Substitutions in a minibinder against a hemerythrin-like protein

The target is a bacterial hemerythrin-like domain-containing protein.

Target sequence: MSILIEELKKEHSEILAKLEEVKELGILSKEGQDKLMSLEVSLLAHLGIEDDQLYPTLKKEAEHSNSIKDTLDLFEMDMENVSTIVQGFFEKYSEGFSGMDLDKLSEDYENLLTALTKRISNEEESLYEEYEALNRP

Starting binder, the first template: SLYDAIGREVEEAARANGVTFSPRVKKLLMRSGHRLFMAAVRPGLPANDAGLRRVVRNFVRAFAEKMN

Folding the sequences together gives this model.
């Protein structure tokens, strides 16, 4: 496994751990909000590394691989959906939620967790495997 | 405008850290910076250039450090 994919998978584990830690700390608590900020930074930095070091290689290979092209197209479309869920959550709950609708908060957080967990799993099972295949002799 | 000012802070942070942000990351940084600035203004942070620079710069700096 390449150093890049090892690093990206470690970042995935960190993101998932932070998602659980926010839940355990309490999303509206001071500590939970601090962890949520740390999570947002980790998500954006992870995306930045993928855009800088992963996607250029795959985009080059997509010029002569329909399998890679189709995979990239699917992950790009999914990125719009994931970004909407993530940004919507931060917008709604980081501005000092005054209502005490804990059921809605819990539901929205579970949707966030589910979307990110699914994206991470798909990246490791498909996108990252396409990259590793390029590095095998 | 406010978005223009946030954009300048993002570009300065990229330059200061010797990195290039993808268009996608830059857009997301601008959205996050705007949200954090508005949240800070509501508790009484002055809505001036210095206040904007502090909030947005701190956020973008944390991001740039994570990339390195």
């Amino acid at each position: 496994m390449s150093i890049l994919i090892e690093e990206l998978k470690k970042e995935h584990s960190e993101i998932l751990a932070k998602l659980e830690e926010v839940k355990e700390l309490g999303i509206l608590s001071k500590e939970g909000q601090d962890k949520l900020m740390s999570l947002e930074v980790s998500l954006l930095a992870h995306l930045g590394i993928e855009d800088d070091q992963l996607y250029p290689t795959l985009k080059k290979e997509a010029e002569h691989s329909n399998s890679i092209k189709d995979t990239l197209d699917l992950f790009e479309m999914d990125m719009e959906n994931v970004s909407t869920i993530v940004q919507g959550f931060f917008e709604k709950y980081s501005e000092g939620f005054s209502g005490m609708d804990l059921d809605k908060l819990s539901e929205d957080y579970e949707n966030l967790l589910t979307a990110l967990t699914k994206r991470i799993s798909n990246e490791e099972e498909s996108l990252y495997e396409e990259y590793e295949a390029l590095n095998r002799p | 405008s406010l978005y223009d000012a946030i954009g300048r802070e993002v570009e300065e942070a990229a330059r200061a850290n010797g990195v290039t942000f993808s268009p996608r990351v830059k857009k997301l940084l601008m959205r996050s910076g705007h949200r954090l600035f508005m949240a800070a203004v509501r508790p009484g942070l002055p809505a001036n250039d210095a206040g904007l620079r502090r909030v947005v710069r701190n956020f973008v700096r944390a991001f740039a450090e994570k990339m390195n």

All structures and effects described here are predicted by a model, and none has been checked by experiment.

Trial 1. Binder R35, in helix 2, forms a salt bridge with target E40, rests against F90 and E91, and hydrogen-bonds to S94. What does R35->G do?

Result: The substitution is predicted to impair binding, and the binder can no longer be placed reliably. Glycine has no side chain to make these contacts and may also loosen the helix.

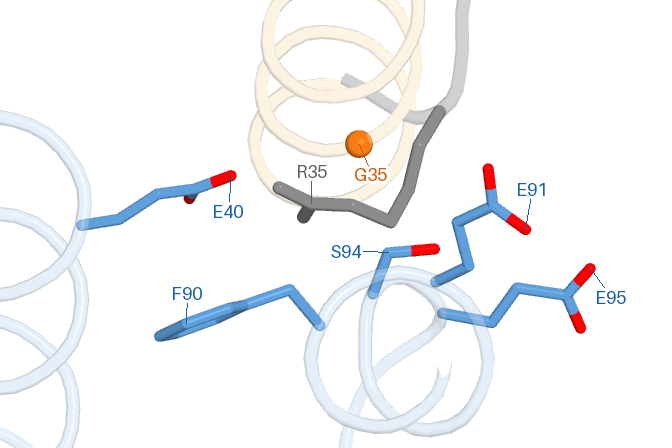
R35->G beside target E40, F90, E91, S94 and E95, with the old side chain gray, the new residue orange and target residues blue. Only one of the repeated predictions is pictured each time, with dashes for its possible hydrogen bonds; some don't hold up in repeat predictions, and the text doesn't count them.

Trial 2. Binder S32, in helix 2, hydrogen-bonds to target E40. How does S32->T compare?

Result: It scores about level with the template, which stays. Threonine keeps the hydrogen bond and adds packing against E40, apparently to little effect.

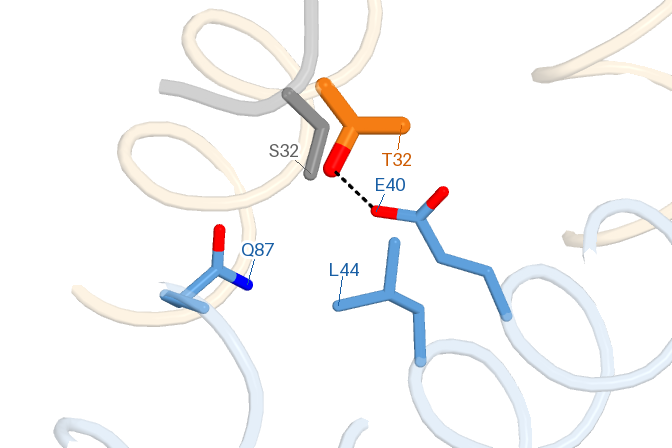
S32->T with target E40, L44 and Q87.

Trial 3. Binder L29, in helix 2, only grazes target L44. What follows from L29->A?

Result: The variant scores far above the template and replaces it. A29 also just grazes L44, while binder F63 gains contact with target V41 and binder R24 leaves target L47. A smaller side chain here may let the helices settle better against the target.

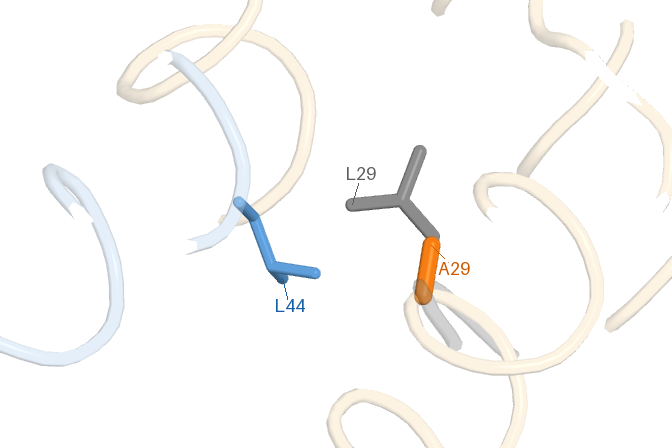
L29->A with target L44.

Trial 4. Binder S22, in a loop, lies against target D51 and hydrogen-bonds to it. What happens with S22->Y?

Result: Binding is predicted to be severely impaired, and no dependable model of the complex emerges. Tyrosine also carries a hydroxyl, but its ring probably holds it too far out and crowds a spot that suits serine.

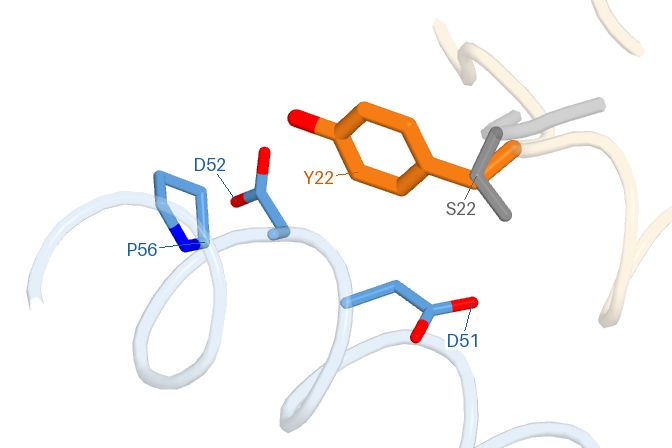
S22->Y with target D51, D52 and P56.

Trial 5. Binder A29 makes only glancing contact with target L44. How does A29->E fare?

Result: It scores far below the template, with the binder's placement uncertain. Glutamate likely puts bulk and an unpaired charge beside the hydrophobic L44. Alanine's lead over both leucine and glutamate suggests that space is tight here.

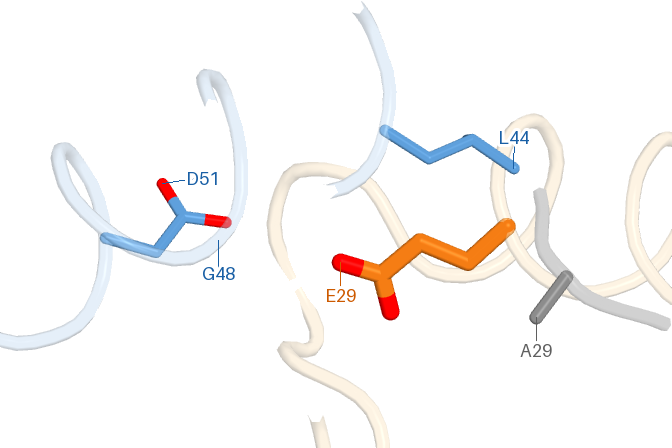
A29->E with target L44, G48 and D51.

Trial 6. In the present template, binder R35 pairs with target E40 and lies along F90 and E91. What is the effect of R35->K?

Result: Lysine is predicted to impair binding greatly, leaving no trustworthy bound arrangement. Positive charge alone seems insufficient. Arginine reaches farther, and its flat guanidinium group can hydrogen-bond to a carboxylate while lying against neighbouring residues.

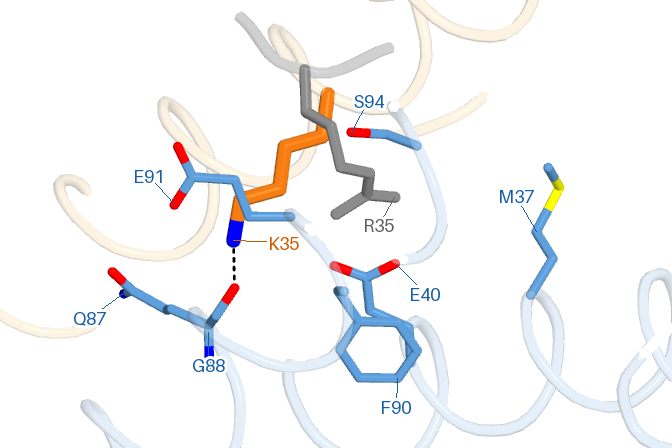
R35->K with target M37, E40, Q87, G88, F90, E91 and S94.

Trial 7. Binder P43, in helix 2, has no lasting contact with the target. Where does P43->D score?

Result: It comes out roughly even with the template and is not kept. Aspartate makes no lasting contact either, so its charge presumably has little to act on.

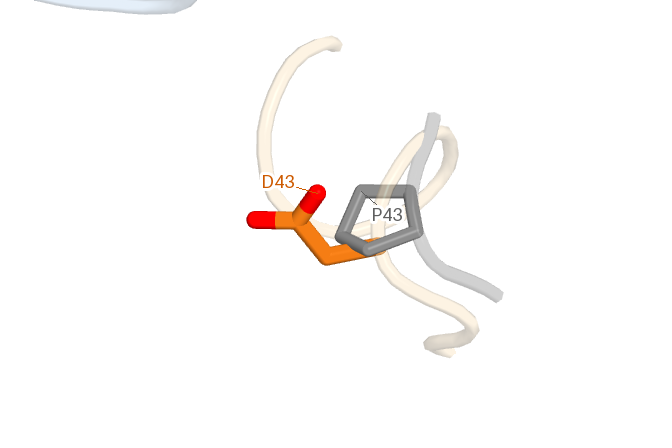
P43->D, with no target residue near enough to draw.

Trial 8. Binder L28, in helix 2, sits against target L44 and Q87. What does L28->N change?

Result: Predicted binding is about the same, and leucine stays. Asparagine still touches L44 and now hydrogen-bonds with Q87, including through the backbone. These polar contacts may offset the loss of hydrophobic surface.

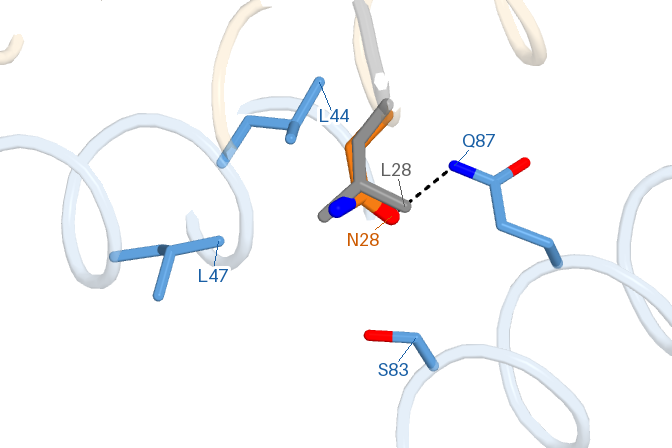
L28->N with target L44, L47, S83 and Q87.

Trial 9. Binder F59, in helix 3, presses against target E40 and L44. How does the design respond to F59->L?

Result: It falls far below the template. Leucine merely brushes target M37 and V41, and the template's hydrogen bond between binder S32 and target Q87 disappears. The aromatic ring probably fills a space that leucine cannot span.

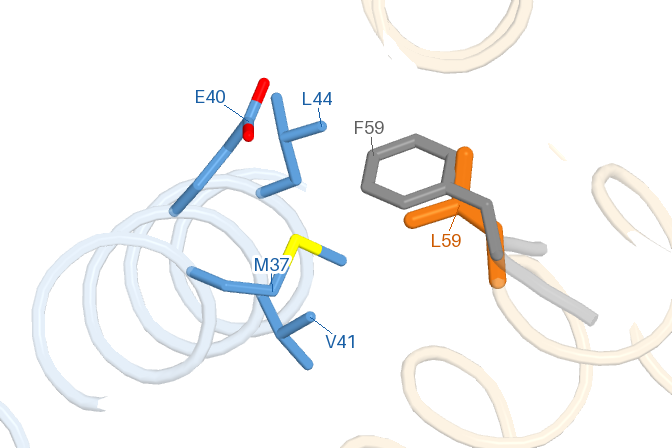
F59->L with target M37, E40, V41 and L44.

Trial 10. Binder M67, in helix 3, covers target A45, G48 and I49. What comes of M67->R?

Result: The substitution is predicted to impair binding sharply. Arginine forms a salt bridge with target D52 but gives up methionine's packing. Binder F63 also loses contact with target V41, and binder S32 its hydrogen bond to target Q87. The new charge pair seems a poor exchange for covering a nonpolar patch.

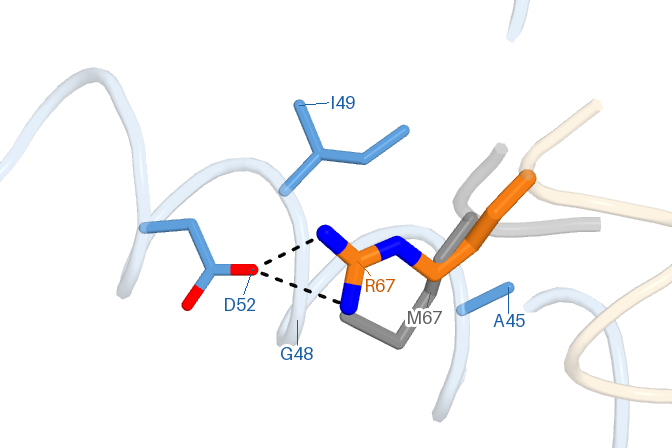
M67->R with target A45, G48, I49 and D52.

Trial 11. Binder R31, in helix 2, leans on target Q87 and forms a salt bridge with E91. What does R31->E do?

Result: This variant scores far below the template. The salt bridge is gone, glutamate scarcely reaches Q87, and binder S32 loses its hydrogen bond to that residue. Reversing the charge likely turns attraction to target E91 into repulsion.

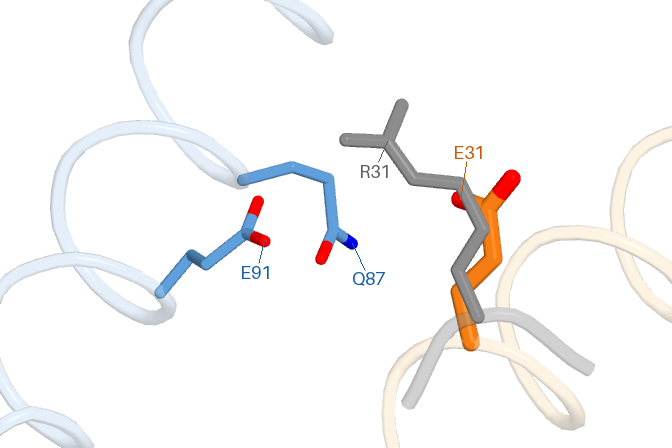
R31->E with target Q87 and E91.

Trial 12. Binder A62, in helix 3, touches target V41. How does A62->D compare?

Result: Aspartate is predicted to impair binding. Contact with V41 persists, so the cost probably comes from drawing a charged group partly out of water against a hydrophobic side chain.

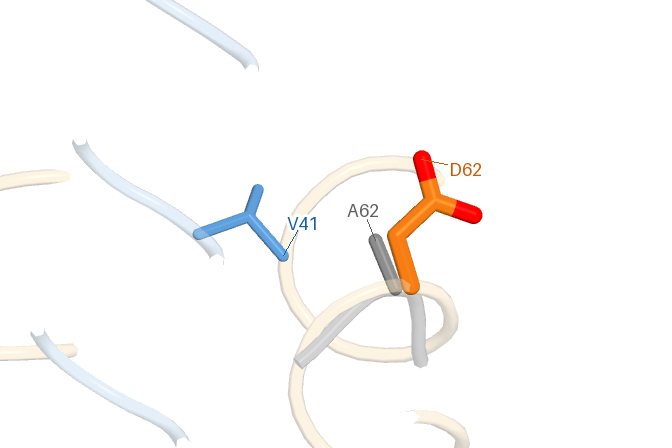
A62->D with target V41.

Trial 13. Binder R35 still bridges to target E40 and rests on F90 and E91. What happens with R35->H?

Result: Histidine scores far below the template, and the complex cannot be modelled with confidence. Being shorter and mostly uncharged, it is unlikely to sustain the salt bridge. Together with glycine and lysine, it suggests that this site needs arginine's combination of reach, charge and shape.

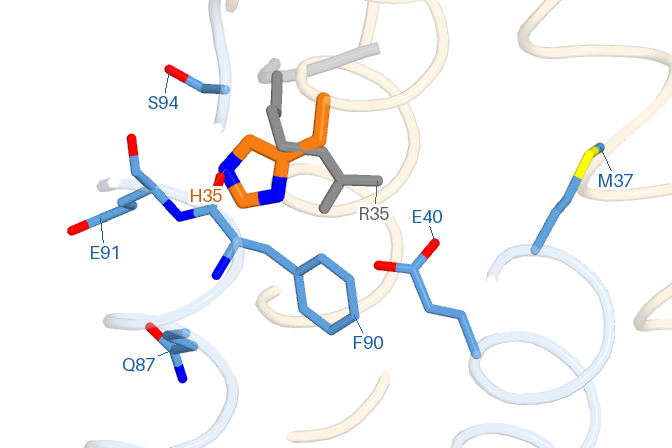
R35->H with target M37, E40, Q87, F90, E91 and S94.

Trial 14. Binder F63, in helix 3, contacts target V41, L44 and A45. What is the effect of F63->V?

Result: Valine is predicted to improve binding and joins A29 in the template. It touches the same target residues with less bulk, which may allow a better fit. Elsewhere, binder V25 gains contact with target L44, while binder R24 regains target L47 and trades its salt bridge with target E76 for one with E50. Binder R31 and S32 lose their contacts with target Q87.

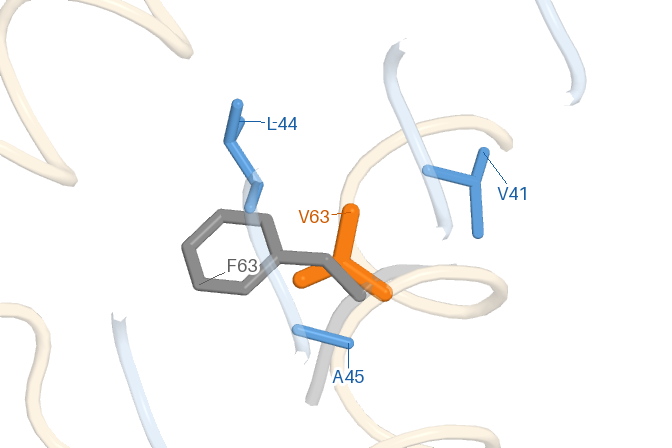
F63->V with target V41, L44 and A45.

Trial 15. Binder K27, in helix 2, lies against target Q87. Where does K27->R score?

Result: It is about level with the template, so lysine remains. Arginine only skims Q87, while binder R24 gains a backbone hydrogen bond with that residue. The changes appear to be minor or to cancel.

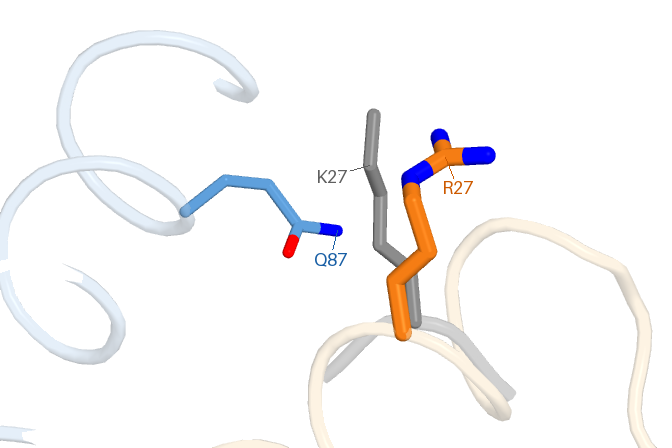
K27->R with target Q87.

Trial 16. Binder V63 meets target V41, L44 and A45. What follows from V63->W?

Result: Predicted binding is heavily impaired, with no reliable placement on the target. Valine outscores both phenylalanine and tryptophan here, suggesting that the large indole ring holds the helices of binder and target apart.

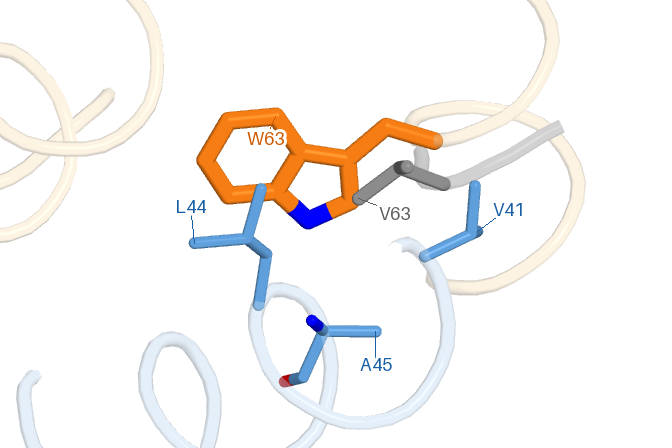
V63->W with target V41, L44 and A45.

Trial 17. With binder K27 still resting on target Q87, how does K27->T fare?

Result: Predicted binding is essentially unchanged, and the template stands. Threonine hardly reaches Q87, and binder K66 is no longer close to the like-charged target K18. Since lysine, arginine and threonine score alike, position 27 probably contributes little.

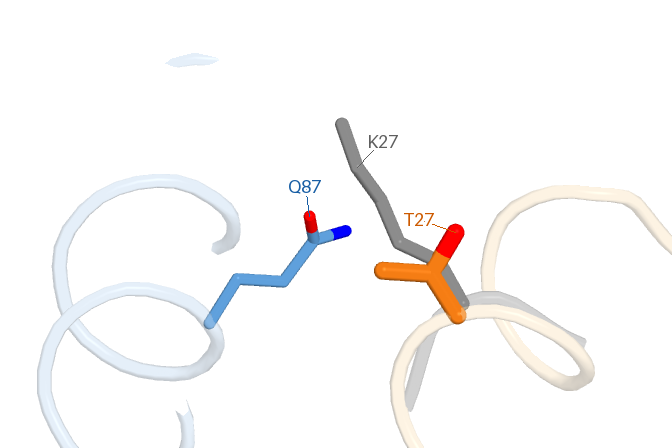
K27->T with target Q87.

Trial 18. Binder P43 still makes no persistent contact with the target. What does P43->N do?

Result: The variant scores above the template and takes its place. N43 makes no persistent contact either. Binder R24 gains packing against target D51 and recovers its salt bridge with E76, leaving L47 and E50. Target Q87 regains contact with binder R31 and loses it with binder K27. These distant shifts do not clearly explain the gain, and simply removing proline may not either, since aspartate made little difference on an earlier template.

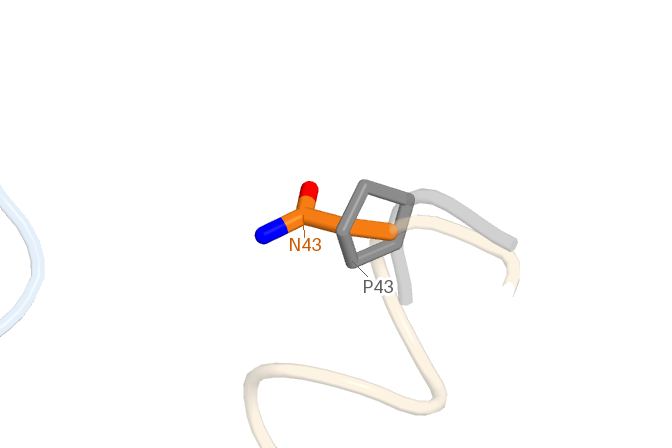
P43->N, with the old binder overlaid on the new pose and no target residue near enough to draw.

The best design carries L29->A, F63->V and P43->N, and it scores far above the starting binder.

Final sequence: SLYDAIGREVEEAARANGVTFSPRVKKLAMRSGHRLFMAAVRNGLPANDAGLRRVVRNFVRAVAEKMN

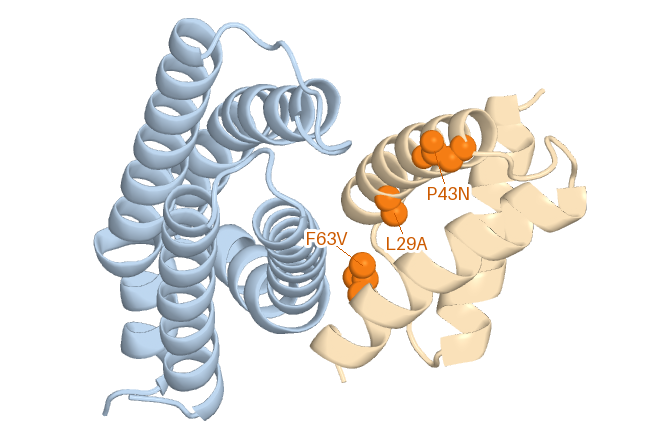
The whole final complex, with the target pale blue, the binder pale orange and the side chains that differ from the start as orange spheres.

The predictions favor a binder that covers the target's nonpolar stretch of M37, V41, L44, A45, G48 and I49 with hydrophobic side chains of well-matched size. On binder helix 3, that means an aromatic ring at 59, alanine at 62, a compact valine at 63 and methionine at 67. On helix 2, position 29 does best with a small alanine, even though it hardly touches the target.

Around this core, the predictions favor partners for the target's acidic residues: binder R35 for target E40, binder R31 for target E91, and the small hydroxyl side chain of binder S22 for target D51. Binder R24 also pairs with target D51 and E76, although no trial tests it. In the binder, serine and threonine serve equally at 32, positions 27 and 28 tolerate the substitutions tried, and asparagine is favored at 43 for unclear reasons.

The binder changes that the predictions disfavor are bulk at 22, 29 or 63, charge at 29, 62 or 67, an acid at 31, loss of the ring at 59, and replacement of R35, even by lysine.